The starting design is a 78-residue minibinder with three helices, and the calculation cannot place it on its target with confidence. That target is a LytTr DNA-binding domain-containing protein from Arcicella, possibly just one domain of it. All structures and binding outcomes here are computed, not measured.

Target sequence: MQKTIANLFGMPLILGNKVKYYTNEILYFEGDINYTWIHFKSGQSKIVAHTLLFIQQKTESENFTRISRKHLVNRKFIVEVGSDYVVLANKTVLPIARRRRRNFLLGE

Starting design: NRMYEELKRGYRETKDFLEENKDKLSPEDYKDFKSALKVFKHFIDQGPPPDTPEGQRKYKALLALVKQYIEQAKAKQQ

Each trial changes the binder and is compared with the parent sequence, the best design up to that point.

## Trial 1

Q: What happens on changing Ser35 to Val in helix 2?

A: Computed binding goes down. Valine replaces a small hydroxyl side chain with a branched, nonpolar one. Neither version has a reliable pose, so contacts cannot explain the decline. The starting design remains the parent.

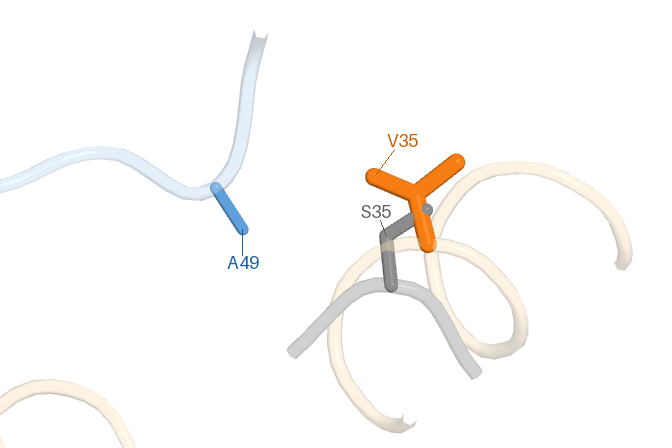
Ser35 to Val near target Ala49, with the old side chain gray, the new one orange and target residues blue. Only one of the repeated predictions is pictured each time, with dashes for its possible hydrogen bonds; the text counts only contacts that most of the models share.

## Trial 2

Q: How does Val39 to Leu, in helix 2, fare?

A: Computed binding is about level. The longer leucine rests against target Tyr35, Ile47 and Ala49, whereas the valine version has no settled placement. These nonpolar contacts bring no clear advantage, and Val39 stays.

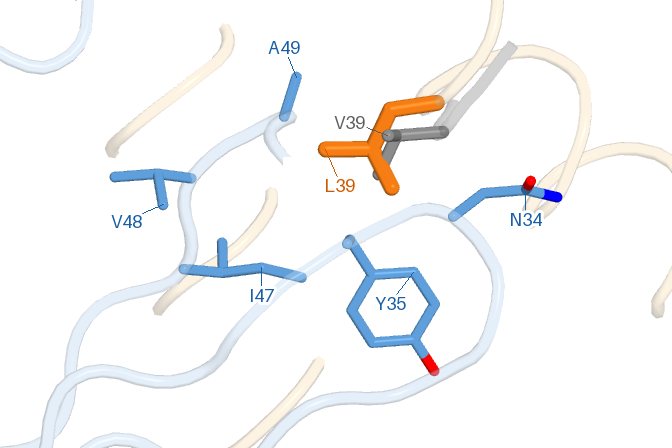
Val39 to Leu, with target Asn34, Tyr35, Ile47, Val48 and Ala49.

## Trial 3

Q: What follows from Lys38 to Ala in helix 2?

A: The modelled interface improves. The binder now has a defined pose, with Ala38 just grazing target Asn34. Removing a long, charged side chain may let the helix approach more closely, and alanine also suits helices. This variant becomes the parent sequence.

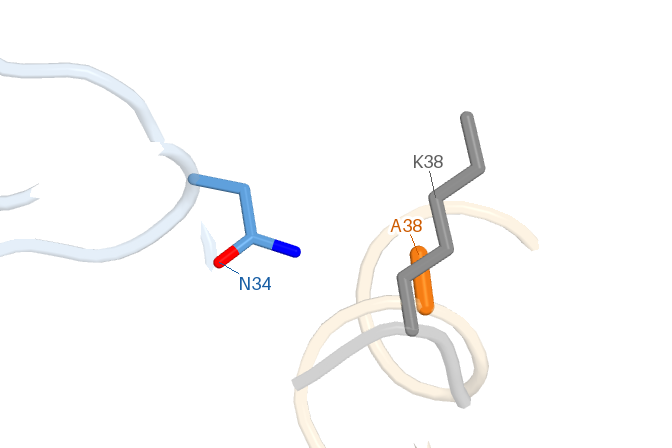
Lys38 to Ala beside target Asn34.

## Trial 4

Q: What comes of Asp32 to Ser in helix 2 with Leu65 to Tyr in helix 3?

A: The pair is strongly disfavored by the calculation. In the parent, binder Asp32 lies against target Gly16 and hydrogen-bonds to the backbone of target Asn17, while Leu65 meets target Ile47. The variant has no dependable pose. Serine may be too short or tyrosine too bulky, but the effects cannot be separated.

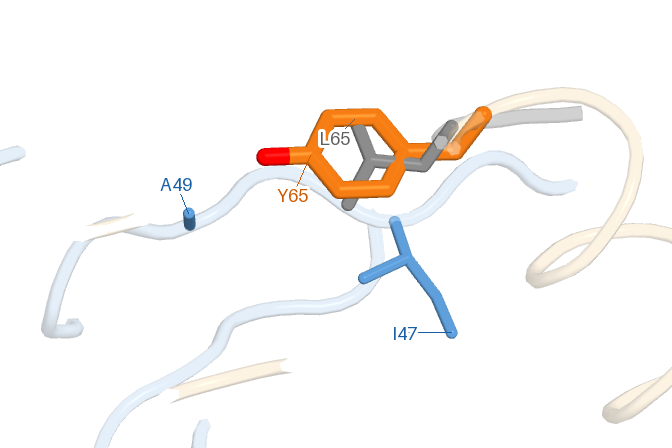
Leu65 to Tyr, overlaid on the parent's pose, with target Ile47 and Ala49.

## Trial 5

Q: What does Asp32 to Asn, in helix 2, do on its own?

A: Computed binding goes down sharply. The placement against target Gly16 and Asn17 becomes uncertain. Asparagine is nearly the same size as aspartate, but is neutral and swaps an acceptor oxygen for a donor group. This suggests that the site needs the carboxylate itself. Asp32 is retained.

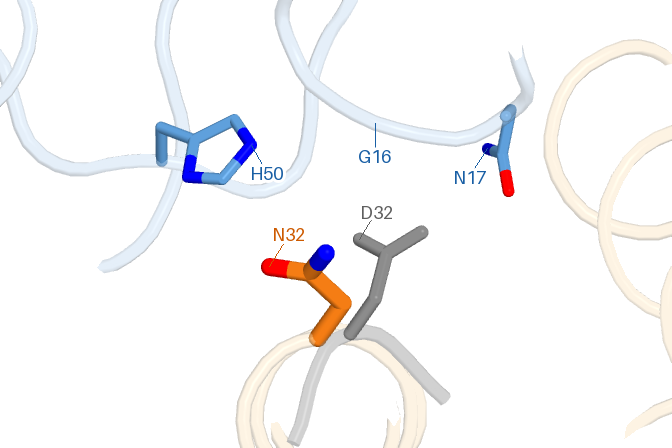
Asp32 to Asn, with target Gly16, Asn17 and His50.

## Trial 6

Q: How does the design respond to Ala61 to Arg in helix 3?

A: The modelled interface deteriorates greatly. Ala61 fits against Trp37 and Ile47 on the target's strands, and with arginine no clear pose remains. A long, charged side chain probably cannot fit where a methyl group meets this nonpolar surface. The parent is unchanged.

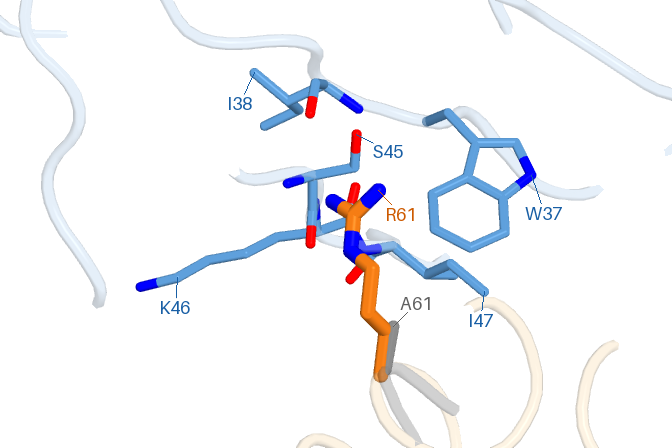
Ala61 to Arg, overlaid on the parent's pose, with target residues including Trp37, Ser45 and Ile47.

## Trial 7

Q: What is the effect of Ala36 to Gly in helix 2?

A: The calculation disfavors it. Ala36 only brushes target Ala49, yet the glycine variant cannot be placed reliably. Glycine's flexibility may loosen the helix, which could matter more than that light contact. Ala36 stays.

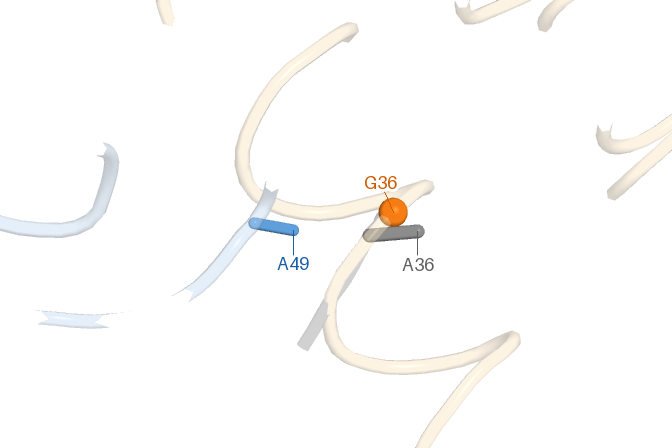
Ala36 to Gly near target Ala49.

## Trial 8

Q: What happens with Asp32 to Ser and Val39 to His, both in helix 2?

A: Computed binding goes down steeply. The parent's Val39 nestles among target Asn34, Tyr35 and Ala49, and its Asp32 bonds to the target Asn17 backbone. The variant has no settled pose. Histidine may be too polar for the valine's place, but losing the aspartate could be enough to explain the result. Neither substitution is kept.

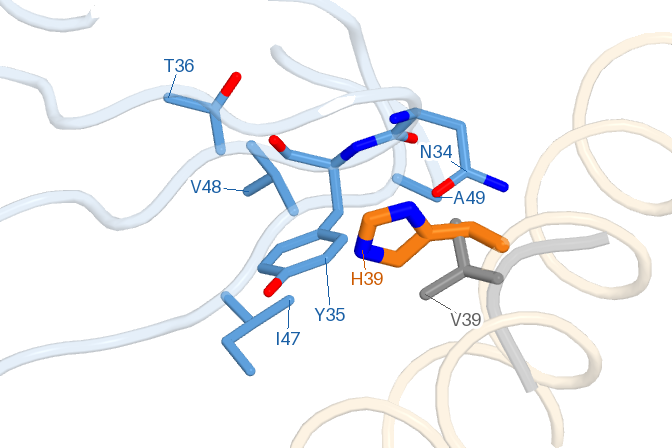
Val39 to His, overlaid on the parent's pose, with target residues including Asn34, Tyr35, Ile47 and Ala49.

## Trial 9

Q: How does Gln72 to Phe, in helix 3, turn out?

A: It is favored by the calculation. Glutamine lies against target Asn17, while phenylalanine covers both Asn17 and neighboring Lys18. A flat ring can rest on the carbon portions of polar residues, which plausibly gives broader packing on this loop. Phe72 joins Ala38 in the parent sequence.

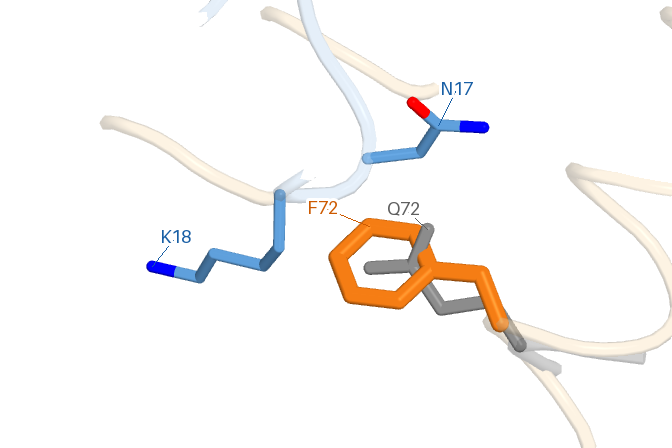
Gln72 to Phe, with target Asn17 and Lys18.

## Trial 10

Q: What results from Ser35 to Asn in helix 2 plus Leu65 to Ala in helix 3?

A: The modelled interface deteriorates markedly. Binder Asn35, like the serine, only skims target Ala49, while Ala65 scarcely reaches the target Ile47 that leucine packed against. Binder Val39 loses target Asn34, and Ala61 loses Ile47. Binder Phe43 gains target Trp37 and Ile47, but binder Glu54 approaches the like-charged target Glu30.

Reduced nonpolar bulk at position 65 is a plausible cause, though neither substitution is isolated. Both are dropped.

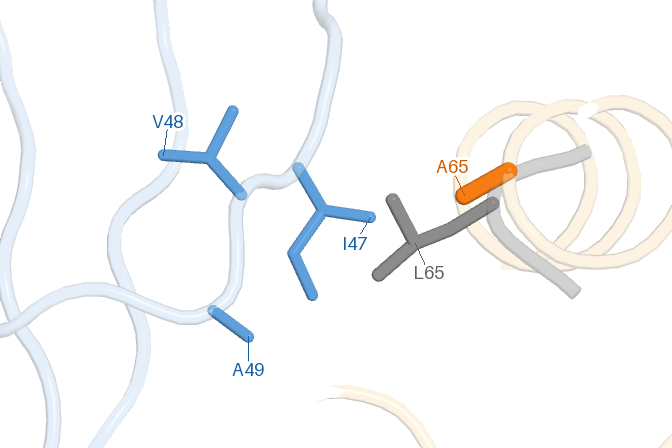
Leu65 to Ala, with target Ile47, Val48 and Ala49.

## Trial 11

Q: What do Lys31 to Asn in helix 2 and Lys67 to Pro in helix 3 do together?

A: Computed binding goes up. Neither position touches the target consistently, before or after. Elsewhere, binder Asp32 gains a hydrogen bond to target His50, and binder Ser35 gains one to the backbone of target Ala49.

The effect appears indirect, perhaps a small adjustment in how the helices sit. Proline usually strains a helix, and neither substitution can be credited alone. Both enter the parent sequence.

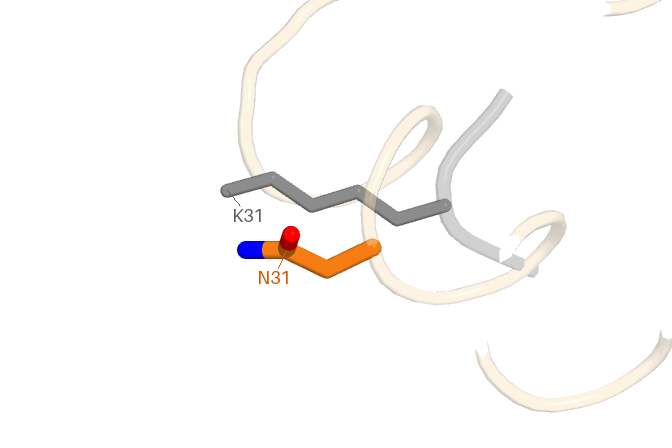
Lys31 to Asn, with no target residue close enough to draw.

## Trial 12

Q: How do Asp32 to Ala in helix 2 and Lys58 to Val in helix 3 fare?

A: The calculation heavily disfavors them. Alanine cannot make the side-chain hydrogen bonds that binder Asp32 forms with target Asn17 and His50. Valine lacks the reach of binder Lys58, which lies against target Trp37. Either change could explain why the pose becomes uncertain, and neither is carried forward.

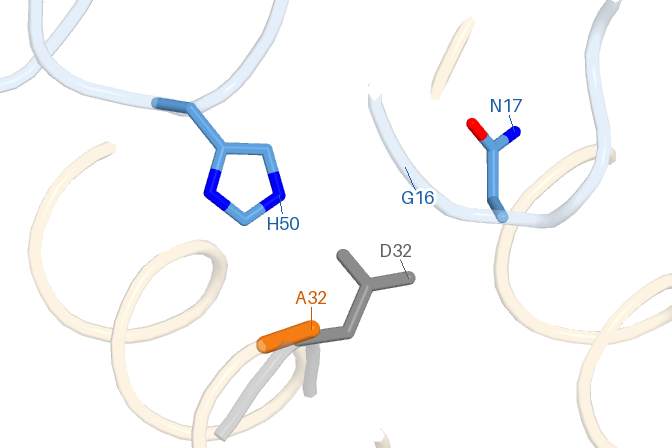
Asp32 to Ala, overlaid on the parent's pose, with target Gly16, Asn17 and His50.

## Trial 13

Q: What follows from Leu62 to Pro in helix 3?

A: Computed binding goes down by a wide margin. Leucine's faint contact with target Ile47 disappears, and the losses spread: binder Lys58 leaves target Trp37, Ala61 leaves target Ile47, and Ser35 loses its bond to the target Ala49 backbone. A new contact between binder His42 and target Ile33 does not compensate. Proline probably distorts this stretch of helix, displacing its neighbors. Leu62 stays.

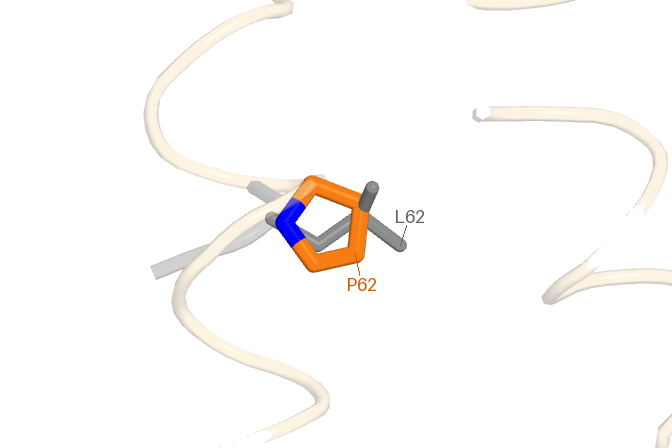
Leu62 to Pro, with the old binder overlaid on the new pose and no target residue close enough to draw.

## Trial 14

Q: What comes of Asp32 to His in helix 2 with Tyr69 to Asn in helix 3?

A: The modelled interface deteriorates severely. Both original residues engage target Asn17, Asp32 by hydrogen bonding and Tyr69 by packing. Removing the carboxylate and the tyrosine ring together probably weakens the hold on that loop, and no reliable pose is found. The parent stands.

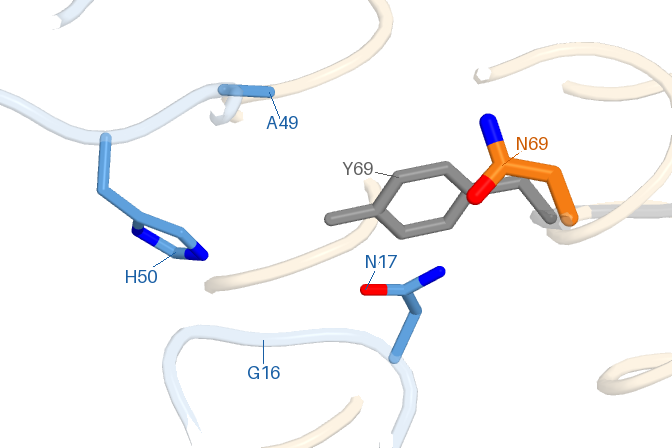
Tyr69 to Asn, overlaid on the parent's pose, with target Gly16, Asn17, Ala49 and His50.

## Trial 15

Q: What happens when Tyr30 to Val in helix 2 accompanies Leu62 to Pro in helix 3?

A: This combination is strongly disfavored by the calculation. Binder Tyr30 makes no lasting target contact and Leu62 only grazes target Ile47, yet the variant cannot be placed with confidence. The proline was costly alone and is the likely cause, leaving valine's effect unknown. Neither is adopted.

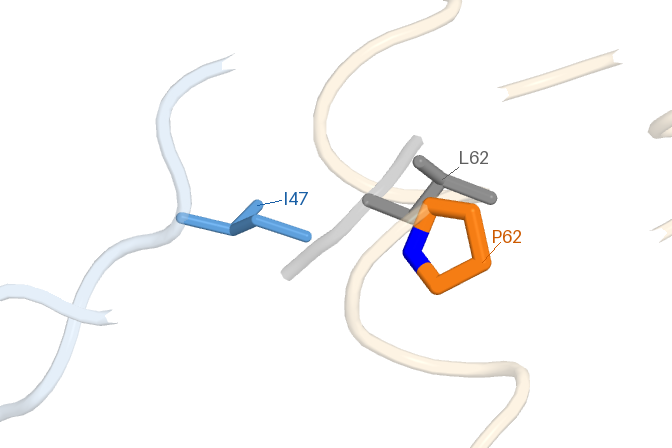
Leu62 to Pro near target Ile47.

## Trial 16

Q: What is the effect of Thr14 to Val in helix 1 and Lys76 to Leu in helix 3?

A: The modelled interface improves. Neither position has a persistent target contact in either version, but binder Ser35 gains a hydrogen bond to target His50. The more nonpolar side chains might steady the binder's fold, although the contacts do not establish a cause. Both pass into the parent sequence.

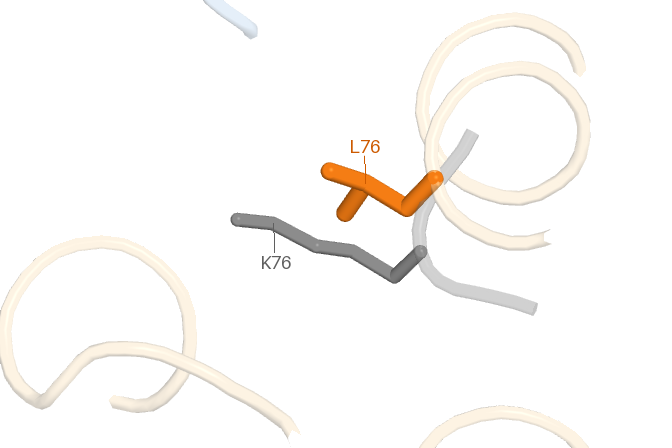
Lys76 to Leu, with no target residue close enough to draw.

## Trial 17

Q: How do Pro50 to Ala in a binder loop and Gln77 to Met in helix 3 turn out?

A: Computed binding is essentially unchanged. Old and new residues alike lack steady contact with the target, which fits the neutral result. The parent keeps Pro50 and Gln77.

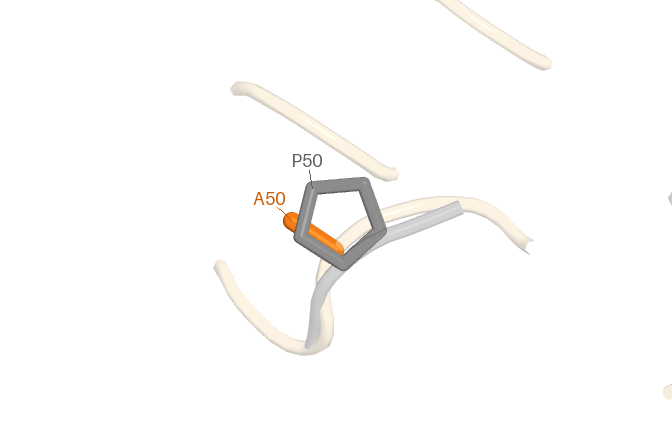
Pro50 to Ala, with no target residue close enough to draw.

## Trial 18

Q: What results from Ser35 to Tyr in helix 2 and Tyr69 to Asn in helix 3?

A: Computed binding goes down substantially. The binder's new Tyr35 packs against target Asn34 and His50 and bonds to the Asn34 backbone, replacing serine's hydrogen bonds to Ala49 and His50. Asn69 loses the hold that Tyr69 had on target Asn17.

The pose shifts. Binder Lys58 gains a salt bridge with target Asp32, but Ala38 loses a backbone hydrogen bond to target Asn34, and Leu65 leaves target Ala49. Added bulk at 35, lost bulk at 69, or both may be responsible. The pair is dropped.

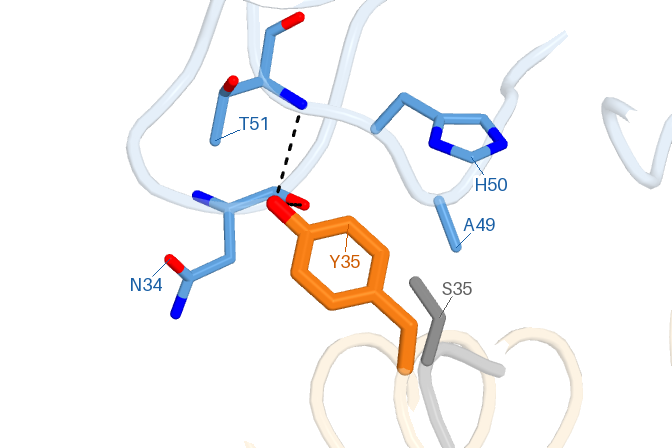
Ser35 to Tyr, with the old binder overlaid on the new pose, near target Asn34, Ala49, His50 and Thr51.

## Trial 19

Q: What do Ala36 to Asp in helix 2 and Lys58 to Arg in helix 3 do?

A: The modelled interface deteriorates drastically. In the parent, Ala36 skims target Ala49 and binder Lys58 rests on target Trp37. The variant has no dependable pose. Aspartate may put charge in a cramped spot and suits helices poorly, while arginine keeps lysine's charge but has a broader tip. Their effects cannot be separated, and neither is kept.

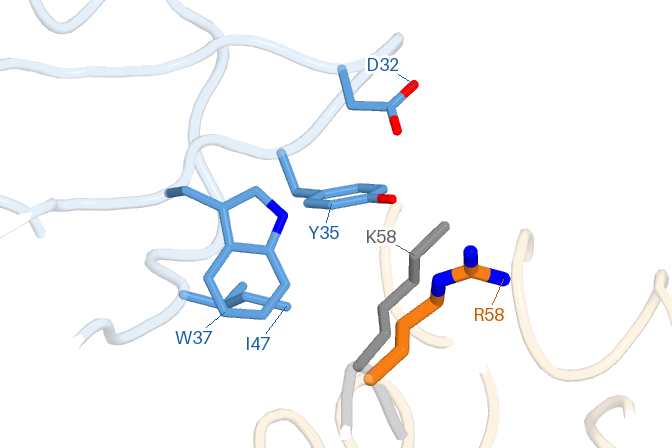
Lys58 to Arg, overlaid on the parent's pose, with target Asp32, Tyr35, Trp37 and Ile47.

## The resulting design

The best design comes from trial 16. It carries Thr14 to Val, Lys31 to Asn, Lys38 to Ala, Lys67 to Pro, Gln72 to Phe and Lys76 to Leu. Its predicted binding is far better than the start's, and its interface is modelled with confidence.

Final design: NRMYEELKRGYREVKDFLEENKDKLSPEDYNDFKSALAVFKHFIDQGPPPDTPEGQRKYKALLALVPQYIEFAKALQQ

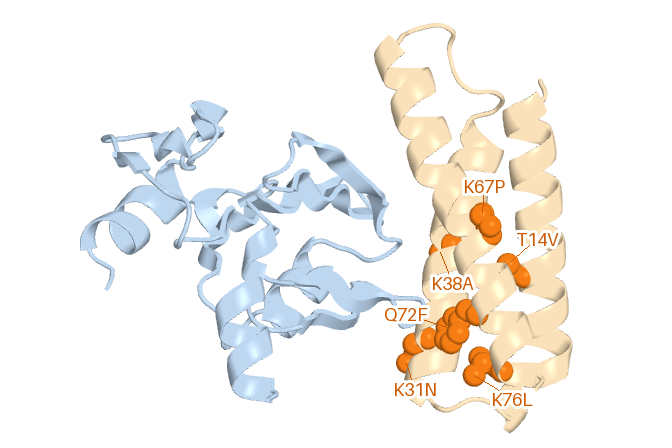
The final complex, with the target pale blue, the binder pale orange and side chains that differ from the start as orange spheres.

## What the target wants

On helix 2, the predictions favor a carboxylate at binder position 32, bonding to target Asn17 and His50. They also favor small residues nearby: Ser35 bonding to target Ala49 and His50, Ala36, and Ala38 with its backbone bonded to target Asn34. Position 39 suits a modest nonpolar side chain against target Tyr35 and Ala49.

On helix 3, they favor a small Ala61 against target Trp37 and Ile47, and rings at 69 and 72 over target Asn17, with Phe72 also reaching Lys18. Binder Lys58 on target Trp37 and Leu65 on target Ile47 and Ala49 look worth keeping, although these and Tyr69 were only changed in pairs.

Other modelled contacts were never tested by substitution. Binder Glu28 and Asp29 form salt bridges with target Lys58 and Lys18, respectively. Binder His42 rests on target Ile33, Phe43 rests on target Tyr35, and Gln68 hydrogen-bonds to target Asn17.

The predictions argue against replacing binder Asp32, even with asparagine, and against glycine at 36, lysine at 38, arginine at 61 and proline at 62.